The target is a YdhG-like domain-containing protein from Actinomycetes.

Target sequence: MPQKKTDATATALAKIAEWKDPYREIGERIHRVILDAVPELAPKMYYGAPGYAIGGQPPVLIFFRLDDDTFSLGLTEKAHHEVEEGSPHRLMQAAWVLTGIDDATEARIAEIVRRAVR

Starting nanobody: QVQLQESGGGLVQPGGSLRLSCSASGSTLSSNLMGWYRQALGKQRELVANINFFGLTNYIDSVKGRFTISRDNAKNMVYLQMNSLKPEDTAVYFCNALFYESEDSTEGHQYWGQGTQVTVSS

This is the structural model for those sequences.
């Protein structure tokens, strides 16, 4: 199991390394944000994209992918889905398109990730 | 084996509309990206539009506002509604799908249809 986590990390990073900038940088930063936010998560590929699962074991809960020039972050149906406290509506967002990365975006992603694994 | 089949091409006048359809059939696979490409006589095949796992769409600039891609995941269908057609849209249109054999596959396989001719006569 530990060696498999190392192999999965290398695989996810290699996929991110295939992407052109700015998407490579966005992917690298999100990878770190996810693992820092919930250390129990580990990479596991999800339909050709970097995915993240508790202990690196199915189910994958979170993933991000680049399809041409569309960079997306998503939660799978296996993640914890909860409407945010204080929300003025009954919608729960499970997918986001990213056009860049900054500290505020990273903080929001960390919050999303922590909630998804509850 | 995955097979893609296009339909809906034809001859229309400028300003007309066509709806292309593409069905996918074959072995057990999951698609995360489906799309339409076109190839005009003497030119390289180019992306027209695609639609990803989340249903998010991407279009080349020349078709934005005129073409709409959509998918029906239950039927493994992808559609291209083409409005306000122009003579420069004349091409063979190909369906493309990126399928992964399993959830944990690192690389996918691209599949192409045979193509359907769209002709917009001036």
């Amino acid at each position: 199991m530990p060696q498999k986590k190392t192999d999965a990390t290398a695989t996810a990073l290699a996929k991110i390394a295939e992407w052109k900038d700015p998407y490579r940088e966005i992917g690298e930063r999100i990878h770190r944000v996810i693992l820092d936010a919930v250390p129990e998560l580990a990479p596991k590929m999800y339909y050709g994209a970097p995915g993240y699962a508790i202990g690196g074991q199915p189910p994958v809960l979170i993933f991000f992918r680049l399809d041409d020039d569309t960079f997306s972050l998503g939660l799978t149906e296996k993640a914890h889905h909860e409407v945010e406290e204080g929300s003025p509506h009954r919608l729960m967002q499970a997918a986001w398109v990213l056009t860049g990365i900054d500290d505020a975006t990273e903080a929001r992603i960390a919050e999303i990730v922590r909630r998804a694994v509850r | 084996q995955v097979q893609l089949q296009e339909s809906g091409g034809g001859l229309v006048q400028p300003g007309g509309s066509l709806r292309l359809s593409c069905s996918a059939s074959g072995s057990t696979l999951s698609s995360n990206l489906m799309g339409w490409y076109r190839q005009a006589l003497g030119k390289q095949r180019e992306l027209v539009a695609n639609i990803n796992f989340f249903g998010l769409t991407n279009y080349i600039d020349s078709v934005k506002g005129r073409f709409t891609i959509s998918r029906d995941n239950a039927k493994n269908m992808v559609y291209l509604q083409m409005n306000s057609l122009k003579p420069e849209d004349t091409a063979v249109y190909f369906c493309n799908a990126l399928f992964y054999e399993s959830e944990d596959s690192t690389e996918g396989h691209q599949y192409w249809g045979q193509g359907t001719q769209v002709t917009v006569s001036s």

All structures and effects on binding here are a prediction model's presumably sensible guesses, and none has been measured.

The first step is Phe54Leu, in the nanobody's CDR2 loop (residues are numbered sequentially along each chain). The original phenylalanine rests against the target's Phe63, Ser72 and Ala95. The change is predicted to be neutral, so the starting design remains the incumbent, the best so far. Leucine only grazes those three residues, which suggests that the full contact of an aromatic ring is not essential here.

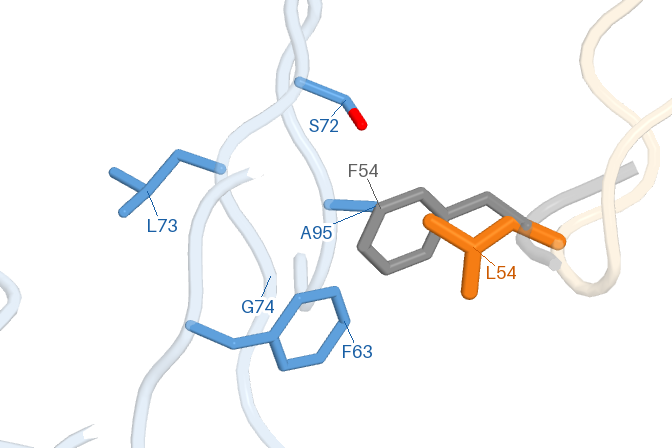
Phe54Leu, with the old side chain in gray, the new one in orange, and target residues including Phe63, Ser72 and Ala95 in blue. Dashes in these pictures mark polar contacts in a single prediction; the description keeps to bonds found in a majority of the models.

The next step pairs Ser30Tyr in CDR1 with Glu107Met in CDR3. Ser30 brushes the target's Tyr47, while Glu107 forms a salt bridge with target Lys15 and sits near the like charge of Glu18. This variant is expected to be a weaker binder and is dropped. The model cannot place it with confidence, so no contacts show which change is responsible.

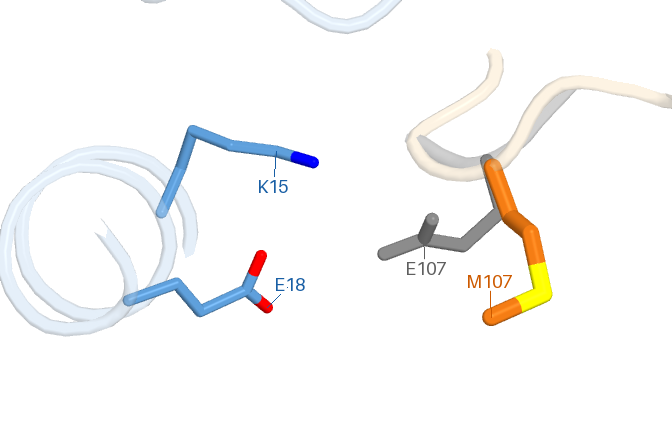
Glu107Met beside the target's Lys15 and Glu18.

Phe53Leu and Leu56Gln come together in CDR2. Phe53 has no consistent partner, and Leu56 lies against the target's Val97. The pair comes out far behind in the prediction, with no reliable bound arrangement. Either change might disturb how the loop sits, but their effects cannot be separated.

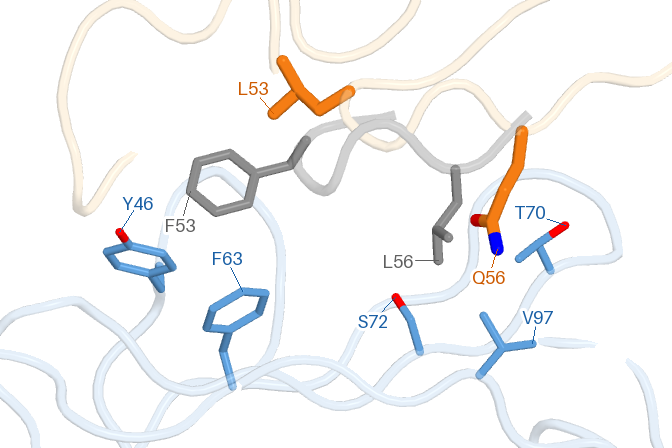
Leu56Gln and Phe53Leu, with target residues Tyr46, Phe63, Thr70, Ser72 and Val97.

Asn32Leu replaces a CDR1 residue that leans on the target's Tyr47. By the model, the result is less likely to bind. Leucine still meets Tyr47, and the binder even gains a hydrogen bond from Tyr37 to target Asp68 and a salt bridge from Asp104 to target Lys44. The contacts do not explain the setback.

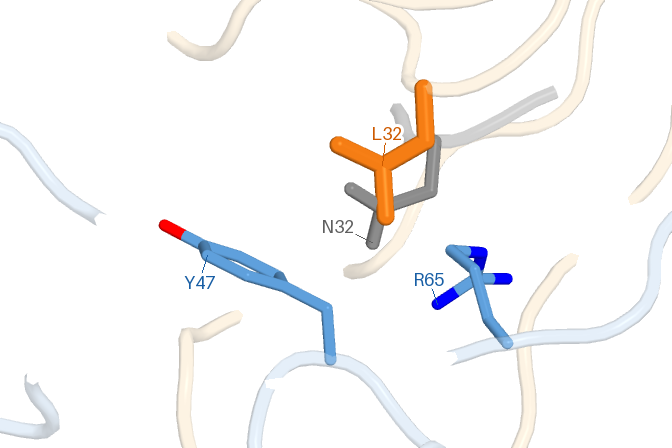
Asn32Leu near the target's Tyr47 and Arg65.

Leu33Arg in CDR1 is combined with Thr106Met in CDR3. Leu33 sits against the target's Asp67, and Thr106 lightly touches target Thr11, Lys15, Met45 and Gly48. The modelled interface holds level, and the incumbent stays. Arginine makes a salt bridge with target Asp68, and methionine settles on Thr11 and Met45. Elsewhere, binder Asp104 gains a salt bridge while Glu107 loses its own, so gains and losses may cancel.

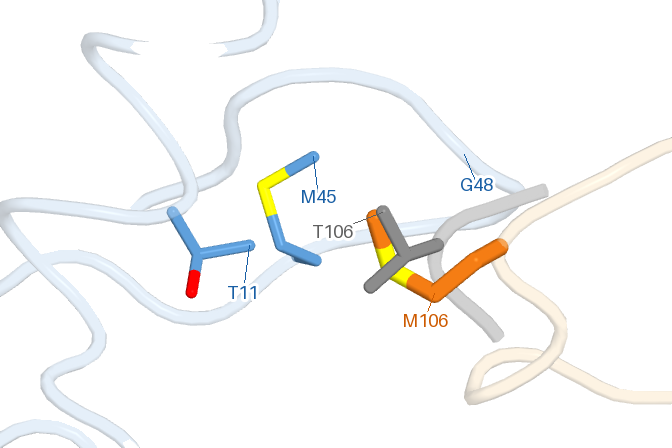
Thr106Met with the target's Thr11, Met45 and Gly48.

Asn58Lys alters a CDR2 residue that only just reaches the target's Thr70. It is predicted to be beneficial, and this design becomes the incumbent. The lysine donates a hydrogen bond to the backbone of target Asp68. A long, positive side chain plausibly suits this stretch of the target, where Asp67, Asp68 and Asp69 form an acidic run.

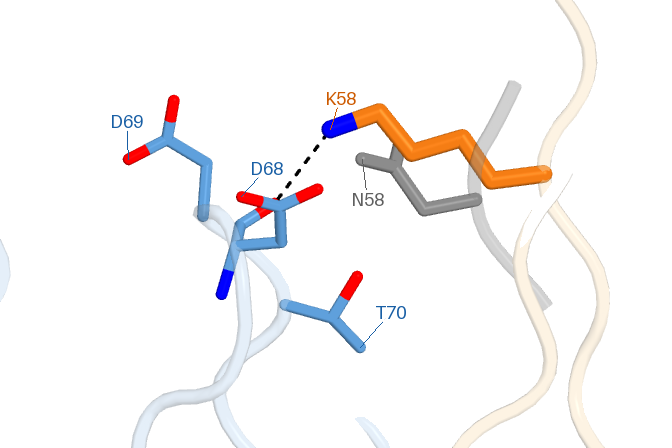
Asn58Lys next to target residues Asp68, Asp69 and Thr70.

With Lys58 in place, Phe54Trp enlarges the ring that now contacts the target's Phe63, Ser72, Gly74 and Ala95. The prediction is a tie, and phenylalanine stays. Tryptophan keeps those partners, adds target Leu73 and hydrogen-bonds to the backbone of Leu75. The binder's Ser30 and Asn32 lose their packing, however, which may offset the extra contact.

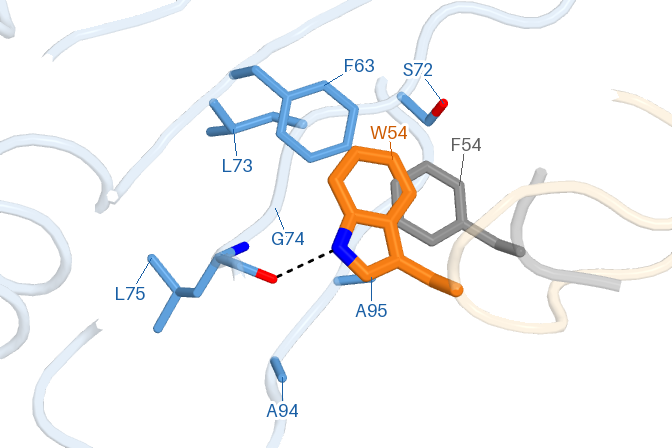
Phe54Trp among target residues including Phe63, Leu73, Leu75 and Ala95.

The following step changes two neighbors, Phe53Met and Phe54Leu. In the incumbent both rings touch the target's Phe63, and Phe54 also covers Ser72, Gly74 and Ala95. The variant is expected to be a stronger binder, and both changes are carried forward.

Met53 spreads across target Tyr46, Tyr47, Phe63 and Arg65, while Leu54 retains Phe63, Gly74 and Ala95. Binder Asn52 gains a hydrogen bond to target Asp67, and Lys58 trades its backbone bond for a salt bridge with target Asp69. Since Phe54Leu alone was neutral, the flexible methionine is the likelier contributor, although that comparison was made in an earlier design.

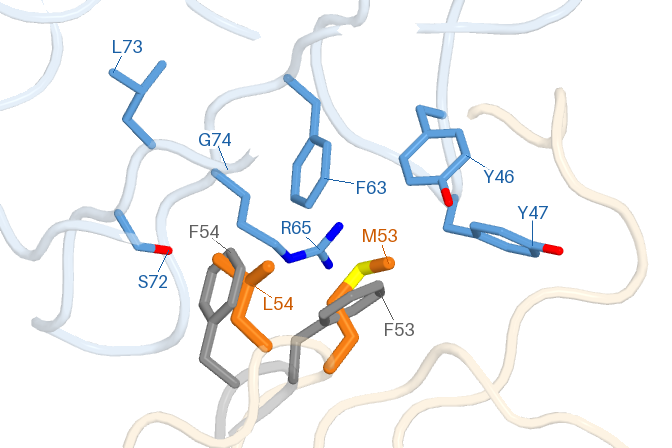
Phe54Leu and Phe53Met, with target residues including Tyr46, Tyr47, Phe63 and Arg65.

In CDR3, Tyr100Arg accompanies Glu103Asp. Tyr100 lies on the target's Tyr47 and Gly48, and Glu103 rests against Tyr46 and Tyr47, sharing a backbone hydrogen bond with the latter. The pair is predicted to be strongly deleterious and is discarded. No trustworthy complex emerges. Removing a ring while shortening a nearby side chain may loosen the hold on this target loop.

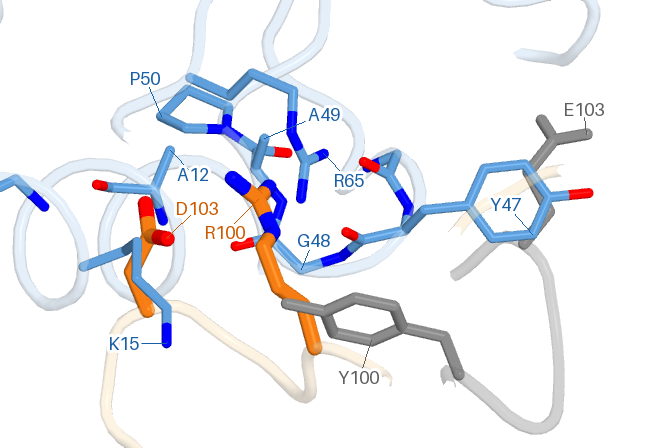
Glu103Asp and Tyr100Arg laid onto the earlier design's pose, near target Tyr46, Tyr47, Gly48 and Arg65.

Asn52Glu changes the CDR2 asparagine that touches and hydrogen-bonds to the target's Asp67. The modelled interface deteriorates. Glutamate makes only glancing contact with target Asp67 and Ser72, and binder Lys58 gives up its salt bridge for the earlier backbone bond. The likely trouble is that a hydrogen bond donor has become a negative charge facing an acidic surface.

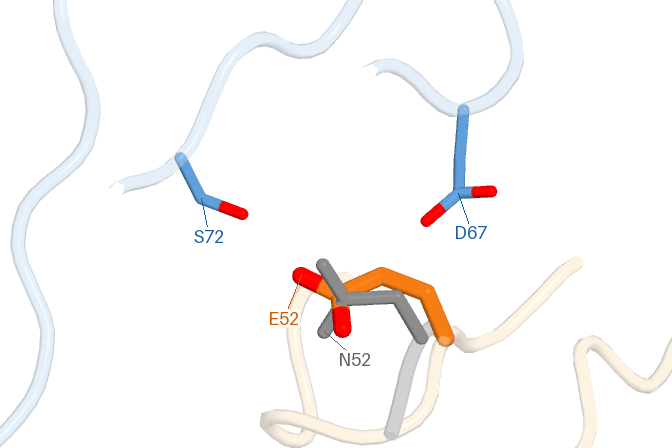
Asn52Glu beside the target's Asp67 and Ser72.

Glu107Tyr replaces the CDR3 charge lying near Lys15 and Glu18 on a target helix. It comes out even in the prediction and is not kept. Tyrosine lies against Glu18 and hydrogen-bonds to it. Losing the attraction to Lys15 may be balanced by this new contact and by relief of the repulsion from Glu18.

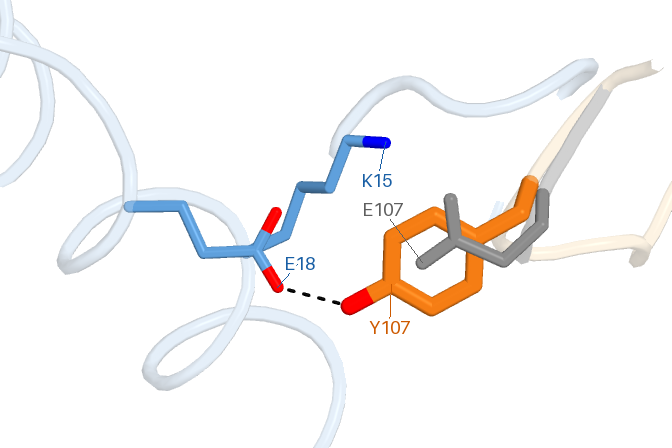
Glu107Tyr with target residues Lys15 and Glu18.

Leu56Asn puts a polar side chain where leucine meets the target's Val97. Predicted binding is essentially unchanged, and the incumbent stands. Asparagine still touches Val97 and adds a hydrogen bond to target Ser72, which may repay the loss of greasy surface. This position apparently need not be hydrophobic.

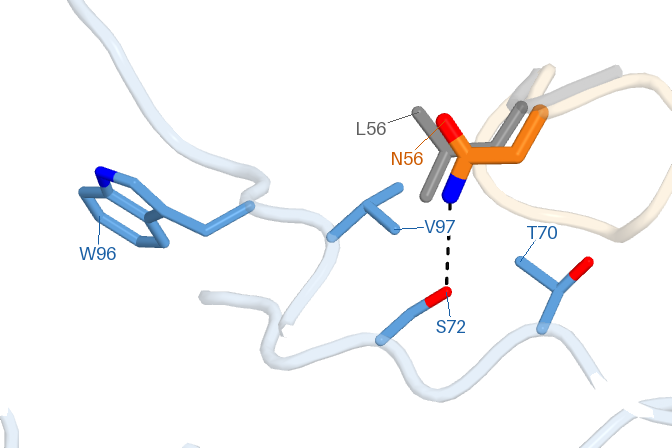
Leu56Asn near the target's Thr70, Ser72, Trp96 and Val97.

Asn52Lys and Leu54Ile are tried together. Asn52 bonds to the target's Asp67, and Leu54 sits on target Phe63, Gly74 and Ala95. By the model, this variant is much less likely to bind. Lysine touches target Asp67 and Thr70 without forming a salt bridge, isoleucine merely skims the surface, and binder Lys58 loses its bridge to target Asp69. The longer lysine or the differently branched isoleucine may displace the loop. An opposite charge nearby does not guarantee a good pairing.

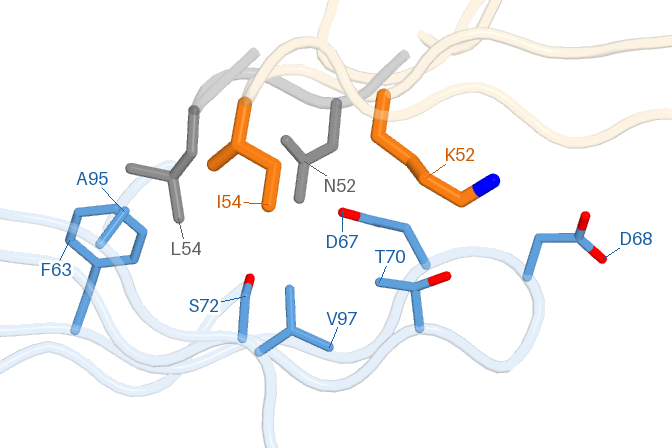
Leu54Ile and Asn52Lys, with target residues including Phe63, Asp67, Thr70 and Ala95.

Next, Ser31His in CDR1 joins Leu56Val in CDR2. The serine contacts the target's Tyr47, and the leucine its Val97. The pair comes out ahead in the prediction and becomes the incumbent. His31 both lies against Tyr47 and hydrogen-bonds to it, while Val56 keeps Val97 and adds target Thr70. A polar ring is a natural partner for tyrosine, and compact valine may fit the target's strands more snugly, but neither change can be credited alone.

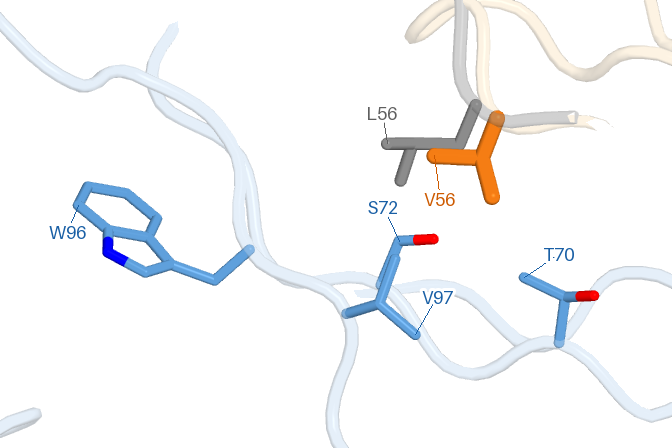
Leu56Val with the target's Thr70, Ser72, Trp96 and Val97.

Ser105Ala removes a hydroxyl from a CDR3 residue whose backbone hydrogen-bonds to that of the target's Gly48. The change is predicted to be neutral and is left behind. Alanine makes the same bond, as one would expect of an interaction that involves no side chain.

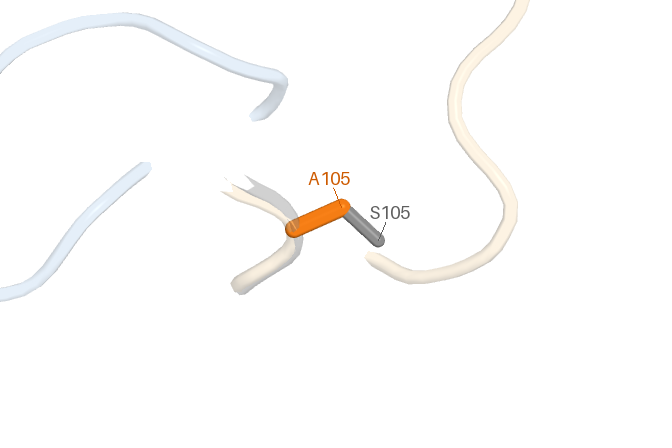
Ser105Ala, with no target residue close enough to be drawn.

Leu54Ala trims the side chain that covers the target's Phe63, Gly74 and Ala95. The result is expected to be a weaker binder. Alanine reaches only Phe63, and the binder's Val56 and Lys58 lose some packing too. Leucine, phenylalanine and tryptophan fared alike here, so the site seems to need a minimum of hydrophobic bulk without rewarding more.

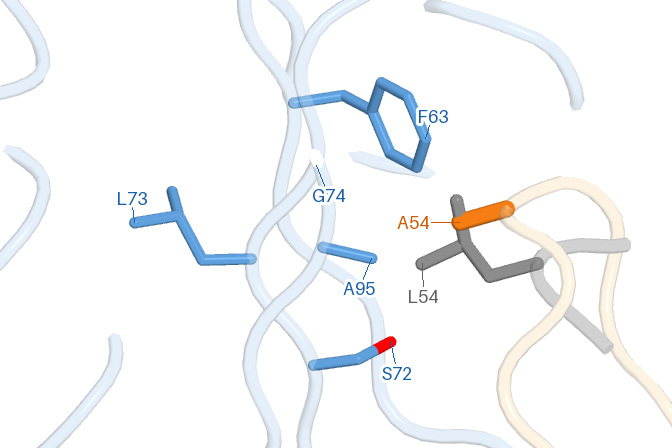
Leu54Ala facing target residues including Phe63, Gly74 and Ala95.

Lys58His is paired with Tyr100Arg. In the incumbent, Lys58 forms salt bridges with the target's Asp68 and Asp69, while Tyr100 lies on target Tyr47 and Gly48 and hydrogen-bonds to Arg65. Together the changes are predicted to be deleterious. Histidine loses both bridges and scarcely reaches target Thr70. Arginine keeps the loop contacts and bonds to the backbone of Tyr47, but brings its positive charge close to Arg65. Either electrostatic cost could account for the decline.

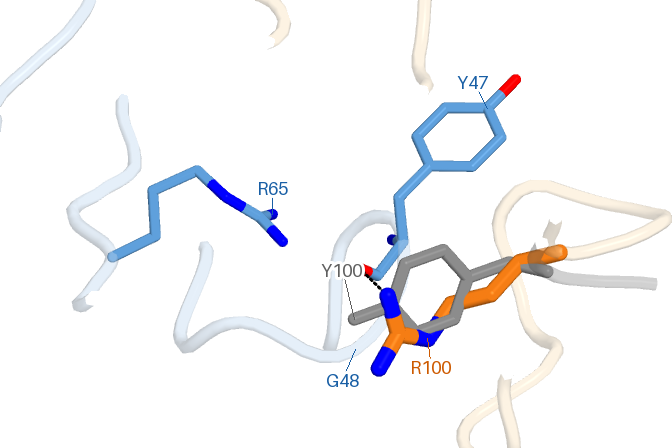
Tyr100Arg beside the target's Tyr47, Gly48 and Arg65.

Ser30Lys arrives with a repeat of Ser105Ala. Ser30 has no regular contact with the target, and Ser105 has its backbone bond to target Gly48. The modelled interface neither improves nor deteriorates, so both serines stay. Lys30 finds no lasting partner and Ala105 preserves the bond, which probably explains the indifference.

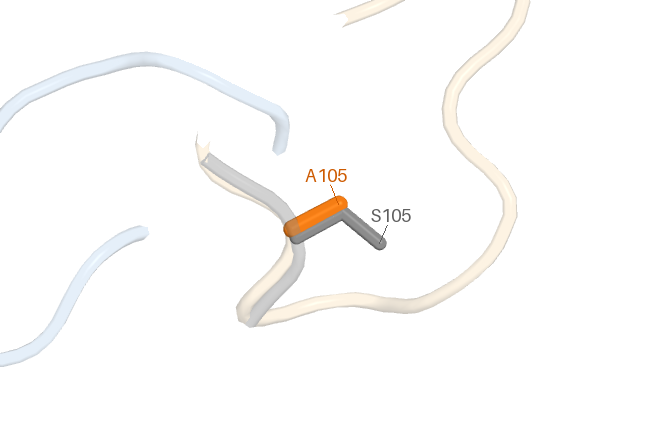
Ser105Ala, shown without target residues because none lies near enough.

Asn52Arg is combined with Tyr100Gln. Asn52 now hydrogen-bonds to the target's Asp67 and Ser72, and Tyr100 engages target Tyr47, Gly48 and Arg65. The variant falls far behind in the prediction, and the model finds no convincing way to dock it. Arginine may be too large for the asparagine's place, and glutamine lacks the tyrosine's flat surface, though their shares of the loss are unknown.

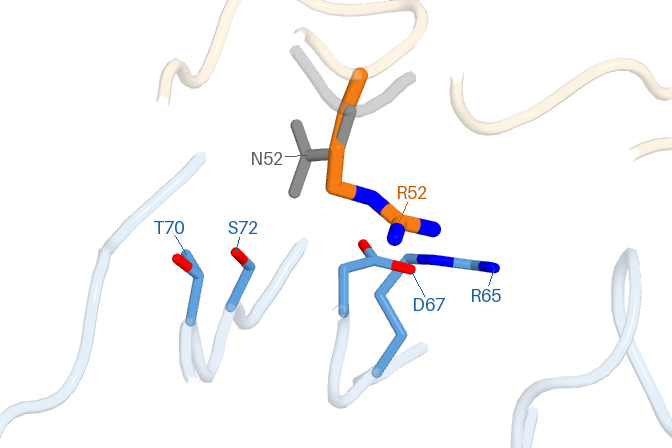
Asn52Arg laid onto the earlier design's pose, with target Arg65, Asp67, Thr70 and Ser72.

The best design overall carries Ser31His, Phe53Met, Phe54Leu, Leu56Val and Asn58Lys. It is expected to be a far stronger binder than the starting nanobody, and its interface is modelled with confidence.

Final sequence: QVQLQESGGGLVQPGGSLRLSCSASGSTLSHNLMGWYRQALGKQRELVANINMLGVTKYIDSVKGRFTISRDNAKNMVYLQMNSLKPEDTAVYFCNALFYESEDSTEGHQYWGQGTQVTVSS

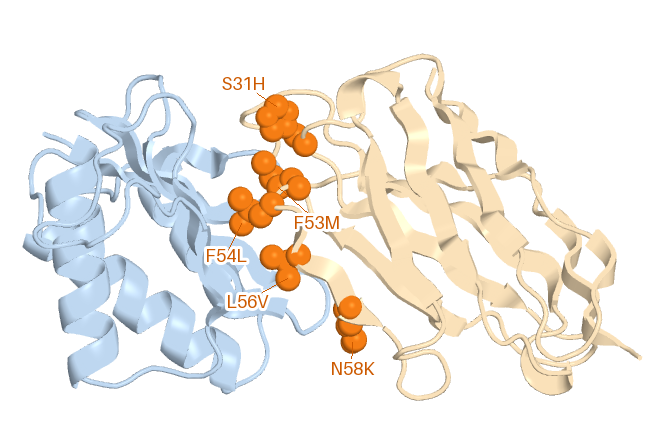
The whole final complex, with the target in pale blue, the binder in pale orange and the side chains that differ from the start as orange spheres.

The predictions favor a binder whose CDR2 matches both the target's strands and the acidic run beside them. That means a small, neutral hydrogen bond donor at binder position 52, a flexible hydrophobic residue such as methionine at 53, leucine or an aromatic ring at 54, and lysine at 58 to reach target Asp68 and Asp69. Position 56 holds valine in the best design, and leucine and asparagine are about equal there.

Around the target's Tyr47 and Gly48, the favored arrangement has histidine at binder position 31, tyrosine at 100, and backbone hydrogen bonds from 103 and 105. There is some freedom at 105, which accepts alanine, and at 107, which accepts tyrosine.

Single changes argue against glutamate at 52, alanine at 54 and leucine at 32. Long positive side chains at 52 and replacements for Tyr100 also look unfavorable, though they were tried only alongside other changes. Extra contacts alone do not reliably improve the prediction, so each gain should be weighed against what the rest of the interface gives up.